Nanobody design against a Streptomyces HEAT repeat protein

The target is a HEAT repeat domain-containing protein from Streptomyces.

Target sequence: MLTGLAELDEWGVPAPESLGGRVRAAVLAELPLLMGCLTDPDPFVRQAAIRLACVGTRPADPAVVRTLADLHESDPSALTRADALTALSLLDPDPATVRDREATALDDRDREVRLAAALSGLDRAEPPYPAALMAVVATARTSS

Starting nanobody, numbered sequentially along the chain: EVQLVESGGGLVQAGGSLRLSCVASGITLDDSVMAWYRQPPGNERDWVATIYGDDTYYADSVKGRFTVSRDNAKNTLYLQMNSLEPEDTATYYCWDSDNDIWGQGTLVTVSS

All structures and effects on binding described here are computed, not measured.

Step 1. D55Y, in CDR2, is predicted to be beneficial. The aspartate has no steady contact with the target, whereas the tyrosine hydrogen-bonds to target D9 and rests against V13. The backbone of binder V33 also gains a hydrogen bond to target D61. The longer, aromatic side chain probably helps by reaching surface that aspartate leaves uncovered. This design becomes the reference, the best so far and the basis for further changes.

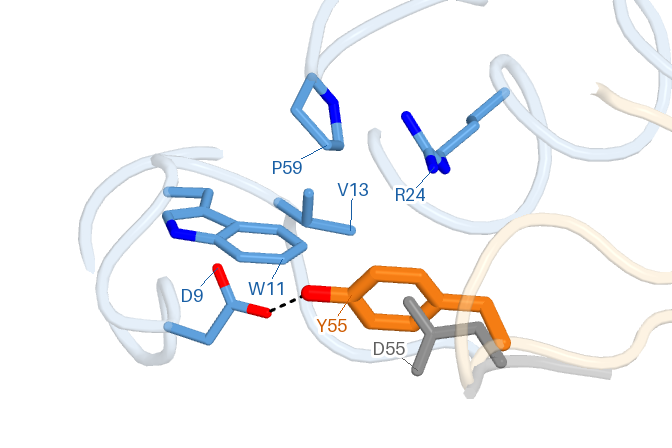
D55Y near target D9, W11 and V13, with the old side chain gray, the new one orange and target residues blue. Here and below, any dashes link polar atoms that lie close in one sampled model; the description keeps to bonds found in a majority of the models.

Step 2. Y57L, also in CDR2, gives a large predicted loss. Binder Y57 hydrogen-bonds to target R24 and lies against R24, A25 and L28, while the leucine variant cannot be placed reliably. Leucine remains hydrophobic but offers the arginine no polar partner, which may be the cost. Y57 stays.

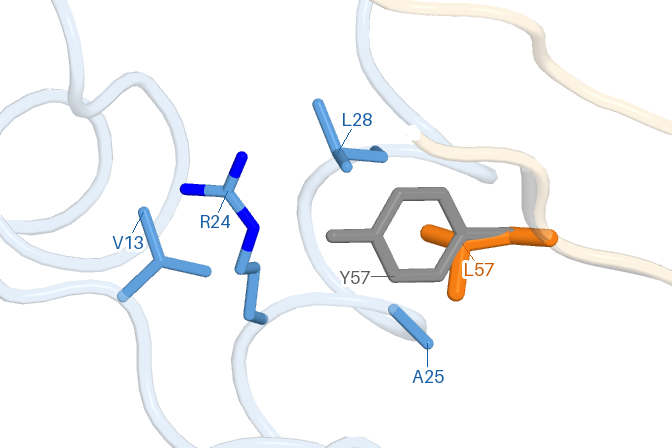
Y57L overlaid on the reference pose, beside target R24, A25 and L28.

Step 3. V33F in CDR1, Y55D in CDR2 and D98S in CDR3 are together predicted to be highly damaging. In the reference, binder V33 touches target L31 and D61, and binder D98 forms a salt bridge with target R66. The variant has no dependable pose. It removes that charge, enlarges residue 33 and undoes step 1, so no single change can be blamed. None is kept.

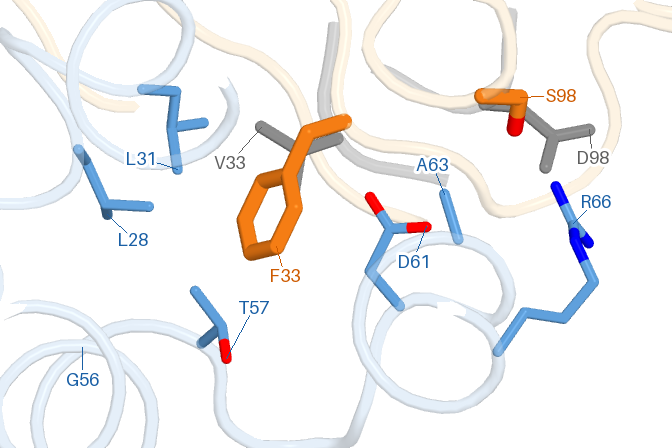
V33F and D98S with target L31, D61 and R66.

Step 4. S32Y, in CDR1, is predicted to be neutral. The serine only grazes target D61 and P62, and the tyrosine settles against P62. Aromatic rings often pair well with proline, but this contact brings no evident benefit, and the reference keeps S32.

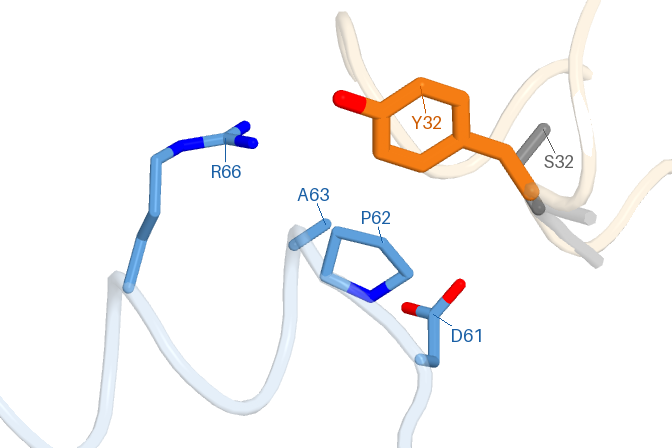
S32Y beside target D61, P62 and A63.

Step 5. S32Y and V33Y in CDR1 are combined with D100N in CDR3, and the predicted effect is positive. Binder Y32 lies against target P62 and A63. Binder Y33 retains the valine's contacts with target L31 and D61, reaches L28 and hydrogen-bonds to the P59 backbone. Where binder D100 has no steady partner, N100 bonds to the target P32 backbone and touches M35.

Nearby, binder Y37 gains a bond to the target L28 backbone, and binder Y55 meets target P59. Binder Y52 leaves target R24 and L28 and trades its bond to the T57 backbone for one to A60. The new bonds to exposed backbone plausibly contribute, but the gain belongs to the group, and all three changes enter the reference.

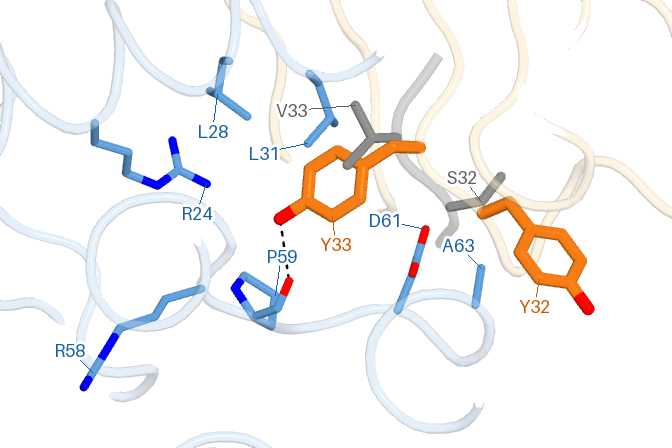
V33Y and S32Y among target L28, L31, P59, D61 and A63.

Step 6. With W95I in CDR3, the nanobody is predicted to bind far worse. The tryptophan covers a hydrophobic patch on a target helix, formed by L31, P32 and M35, and no convincing complex emerges with isoleucine. The smaller, branched side chain probably cannot span this patch. W95 is retained.

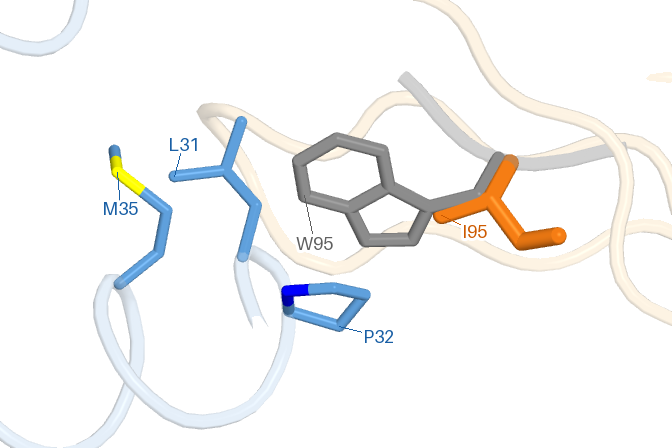
W95I superimposed on the reference pose, with target L31, P32 and M35.

Step 7. Y33F, Y55D and S97K, one in each CDR, are predicted to be strongly deleterious. They remove the hydroxyl that bonds to the target P59 backbone, the ring that lies on target W11, V13 and P59, and the serine that bonds to target D61. Lysine could in principle pair with D61, but the variant's placement is too uncertain to tell. The reference stands.

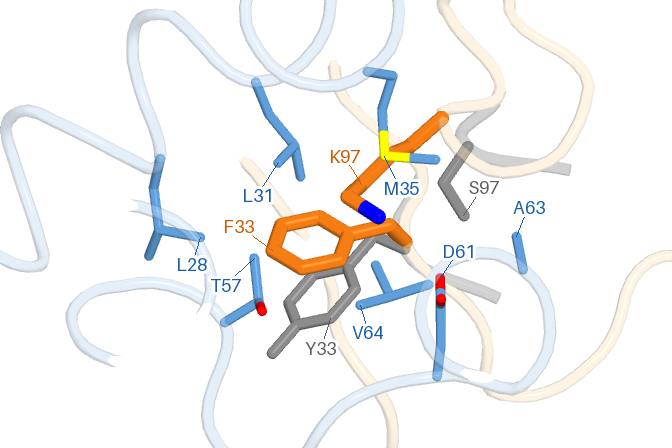
Y33F and S97K laid over the reference pose, near target L31, T57 and D61.

Step 8. For Y33H alone, the predicted effect is strongly negative. The tyrosine touches target L28, L31 and D61 while bonding to the P59 backbone, and the histidine variant finds no reliable binding mode. Since valine serves here in earlier designs, the missing hydroxyl cannot be the whole explanation. A polar imidazole may sit poorly beside the target's leucines. Y33 stays.

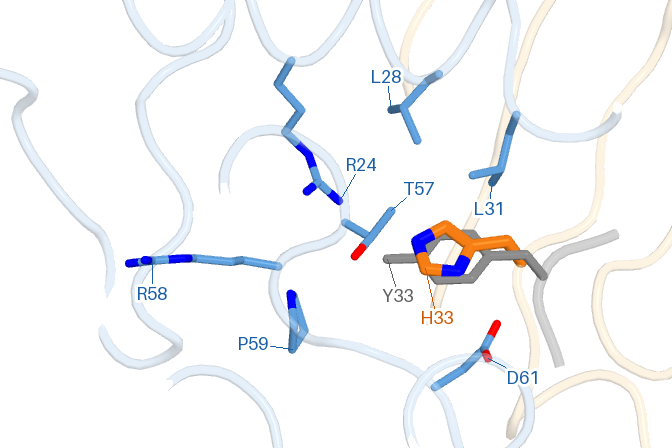
Y33H with target L28, L31, P59 and D61.

Step 9. D31N, in CDR1, is predicted to be tolerated, with no clear gain. Both side chains touch target P62, suggesting that the charge matters little here. Binder Y55 loses its contact with target W11 at no apparent cost. The change is not carried forward.

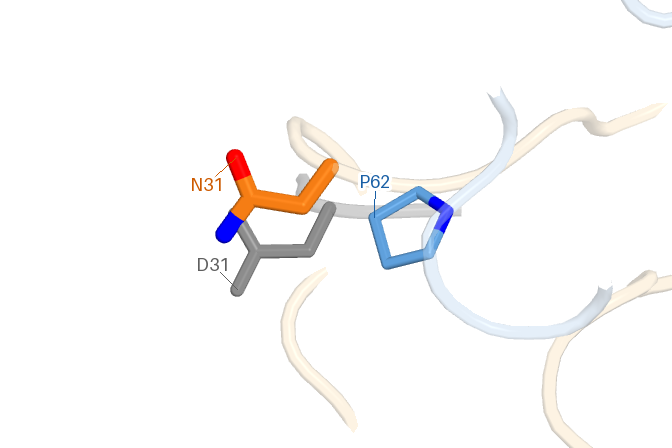
D31N next to target P62.

Step 10. Y33D, Y55W and S97N together produce a large predicted loss. The reference bonds from these positions to target P59, D9 and D61, respectively, but the variant yields no trustworthy structure for comparison. A charge near target L28 and L31 could be costly, as could added bulk at binder 55 or 97. These effects cannot be separated, and all three changes are dropped.

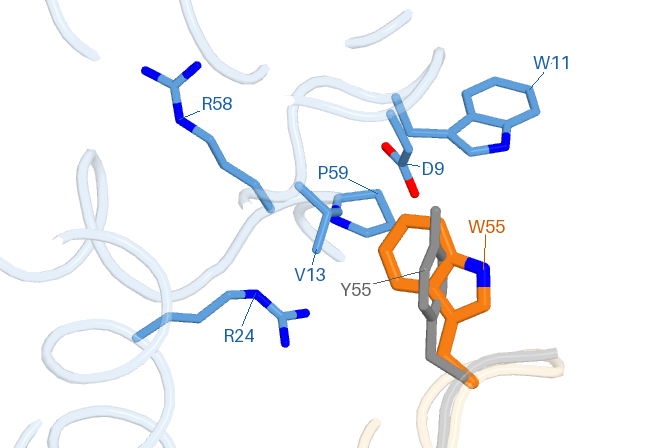
Y55W placed on the reference pose, among target D9, W11, V13 and P59.

Step 11. A variant carrying Y33S, Y57R and S97T is predicted to bind much worse, and its position on the target is unresolved. Serine at 33 gives up the ring that meets target L28 and L31, arginine at 57 may repel target R24, and threonine adds a methyl beside the bond to target D61. Any of these could contribute, and the reference is unchanged.

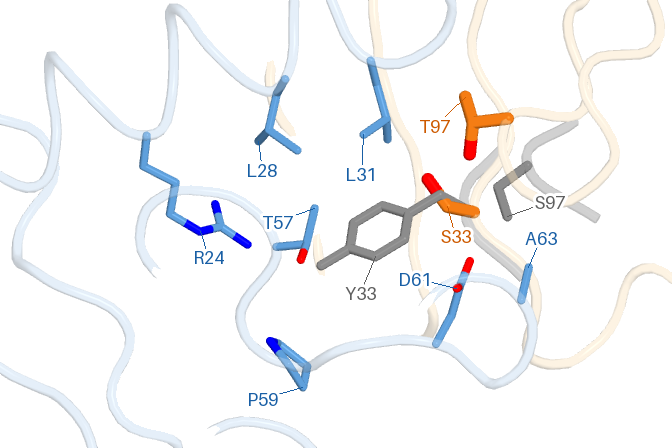
Y33S and S97T overlaid on the reference pose, with target L28, L31, P59 and D61.

Step 12. Y57E, in CDR2, is predicted to be advantageous. Glutamate replaces the tyrosine's hydrogen bond to target R24 with a salt bridge and still touches L28. Binder Y55 switches its hydrogen bond from target D9 to R24, binder Y52 meets target P62, and binder Y37 now rests on target A29 instead of bonding to its backbone. Taken with Y57L, this suggests that position 57 needs a partner for the arginine more than it needs a ring. E57 joins the reference.

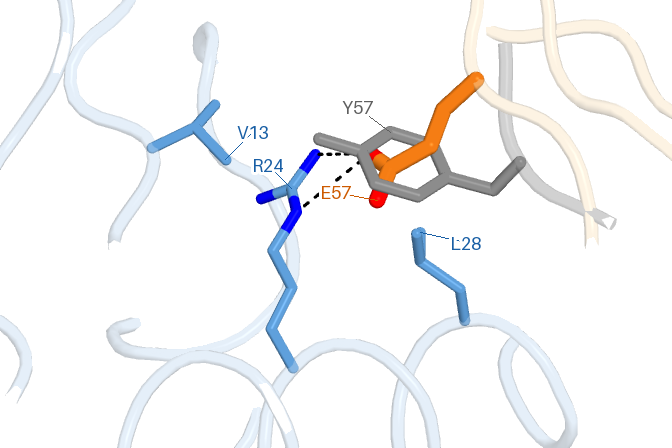
Y57E beside target V13, R24 and L28.

Step 13. W95F, in CDR3, is predicted to be severely damaging. The tryptophan still spans target L31, P32 and M35, whereas the phenylalanine variant has no well-defined pose. Aromatic character alone seems insufficient, and both replacements tried here point to a need for the broad indole surface. W95 remains.

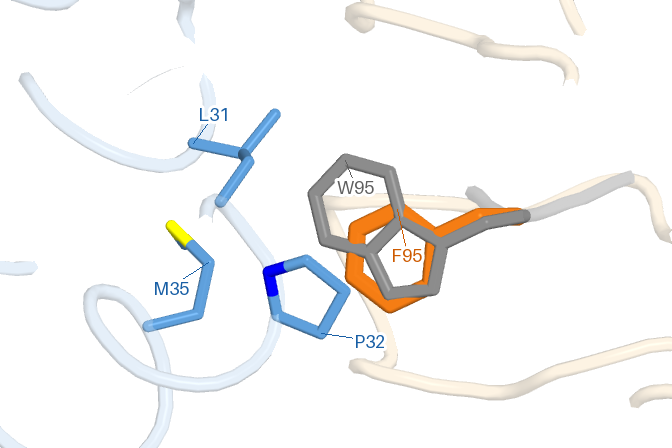
W95F with target L31, P32 and M35.

Step 14. Y52K, in CDR2, leaves predicted binding about the same. The tyrosine touches target P62, while lysine lies along P59 and hydrogen-bonds to the A60 backbone. One way of engaging this target loop appears to compensate for the other. The reference keeps Y52.

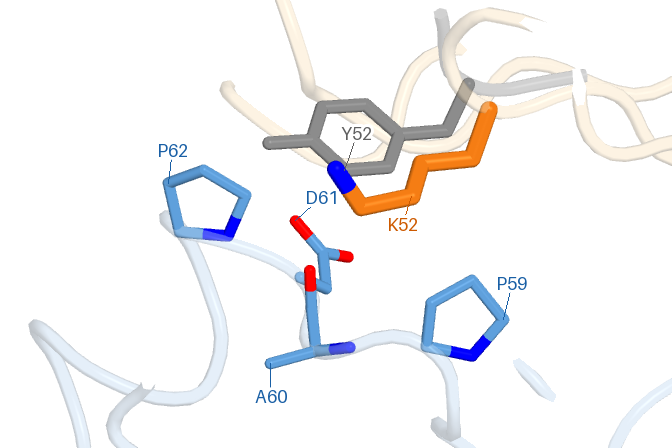
Y52K alongside target P59, A60, D61 and P62.

Step 15. Y33F, now on its own, gives a predicted loss. The tyrosine contacts target L31, T57, P59 and D61, but phenylalanine touches only A60 and D61. The hydrogen bond to the target P59 backbone disappears, as does the one from the binder's backbone to D61. The hydroxyl therefore seems to hold the ring in place as well as supplying a bond. Y33 is kept.

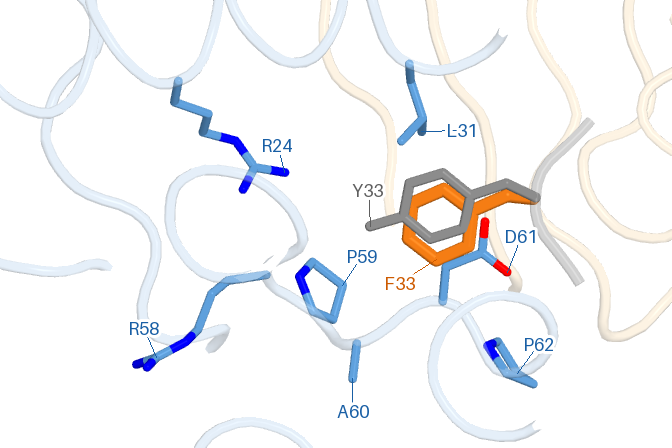
Y33F among target L31, P59, A60 and D61.

Step 16. The predicted effect of N100L, in CDR3, is negative. Leucine preserves the contact with target M35 but loses the asparagine's packing against P32 and its hydrogen bond to that residue's backbone. Extra hydrophobic surface apparently does not make up for them, and N100 stays.

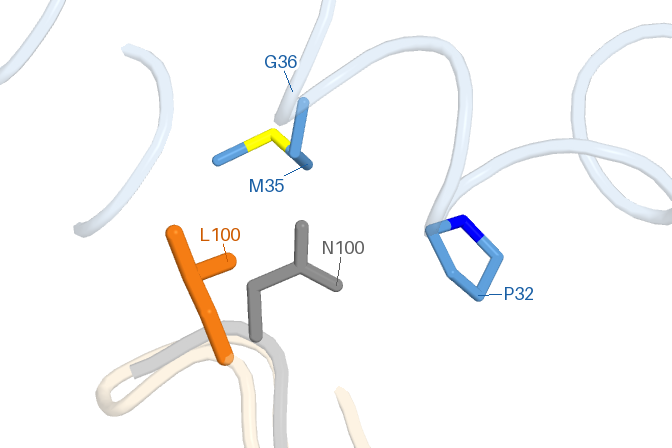
N100L near target P32, M35 and G36.

The best design is the reference from step 12, carrying S32Y, V33Y, D55Y, Y57E and D100N. It is predicted to bind far better than the starting nanobody, although confidence in its modelled interface is only moderate.

Final sequence: EVQLVESGGGLVQAGGSLRLSCVASGITLDDYYMAWYRQPPGNERDWVATIYGDYTEYADSVKGRFTVSRDNAKNTLYLQMNSLEPEDTATYYCWDSDNNIWGQGTLVTVSS

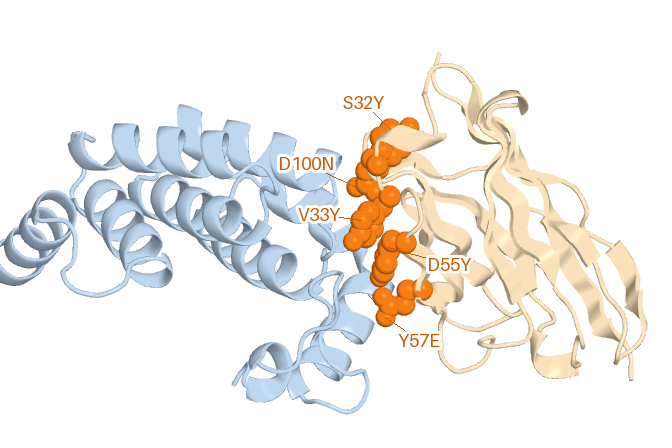
The whole final complex, with the target pale blue, the binder pale orange and side chains that differ from the start as orange spheres.

Against this target, the predictions favor broad aromatic coverage of the helical surface from L28 to M35. Binder W95 covers target L31, P32 and M35, supported by the binder's framework residues Y37, W47 and W102, whose importance is untested. They also favor side chains that both pack and donate a hydrogen bond to exposed backbone: tyrosine at binder 33 for target P59, and asparagine at binder 100 for target P32.

Around target R24, the preferred pairing is glutamate at binder 57 with tyrosine at 55, which also covers target W11, V13 and P59. Binder S97 and D98 partner target D61 and R66 and are reasonable to preserve, although neither is changed in isolation. Binder positions 31, 32 and 52 look more permissive, each accepting the one substitution tried.

The predictions argue against shrinking binder W95, replacing Y33 with phenylalanine or histidine, and exchanging the polar side chains at 57 or 100 for leucine.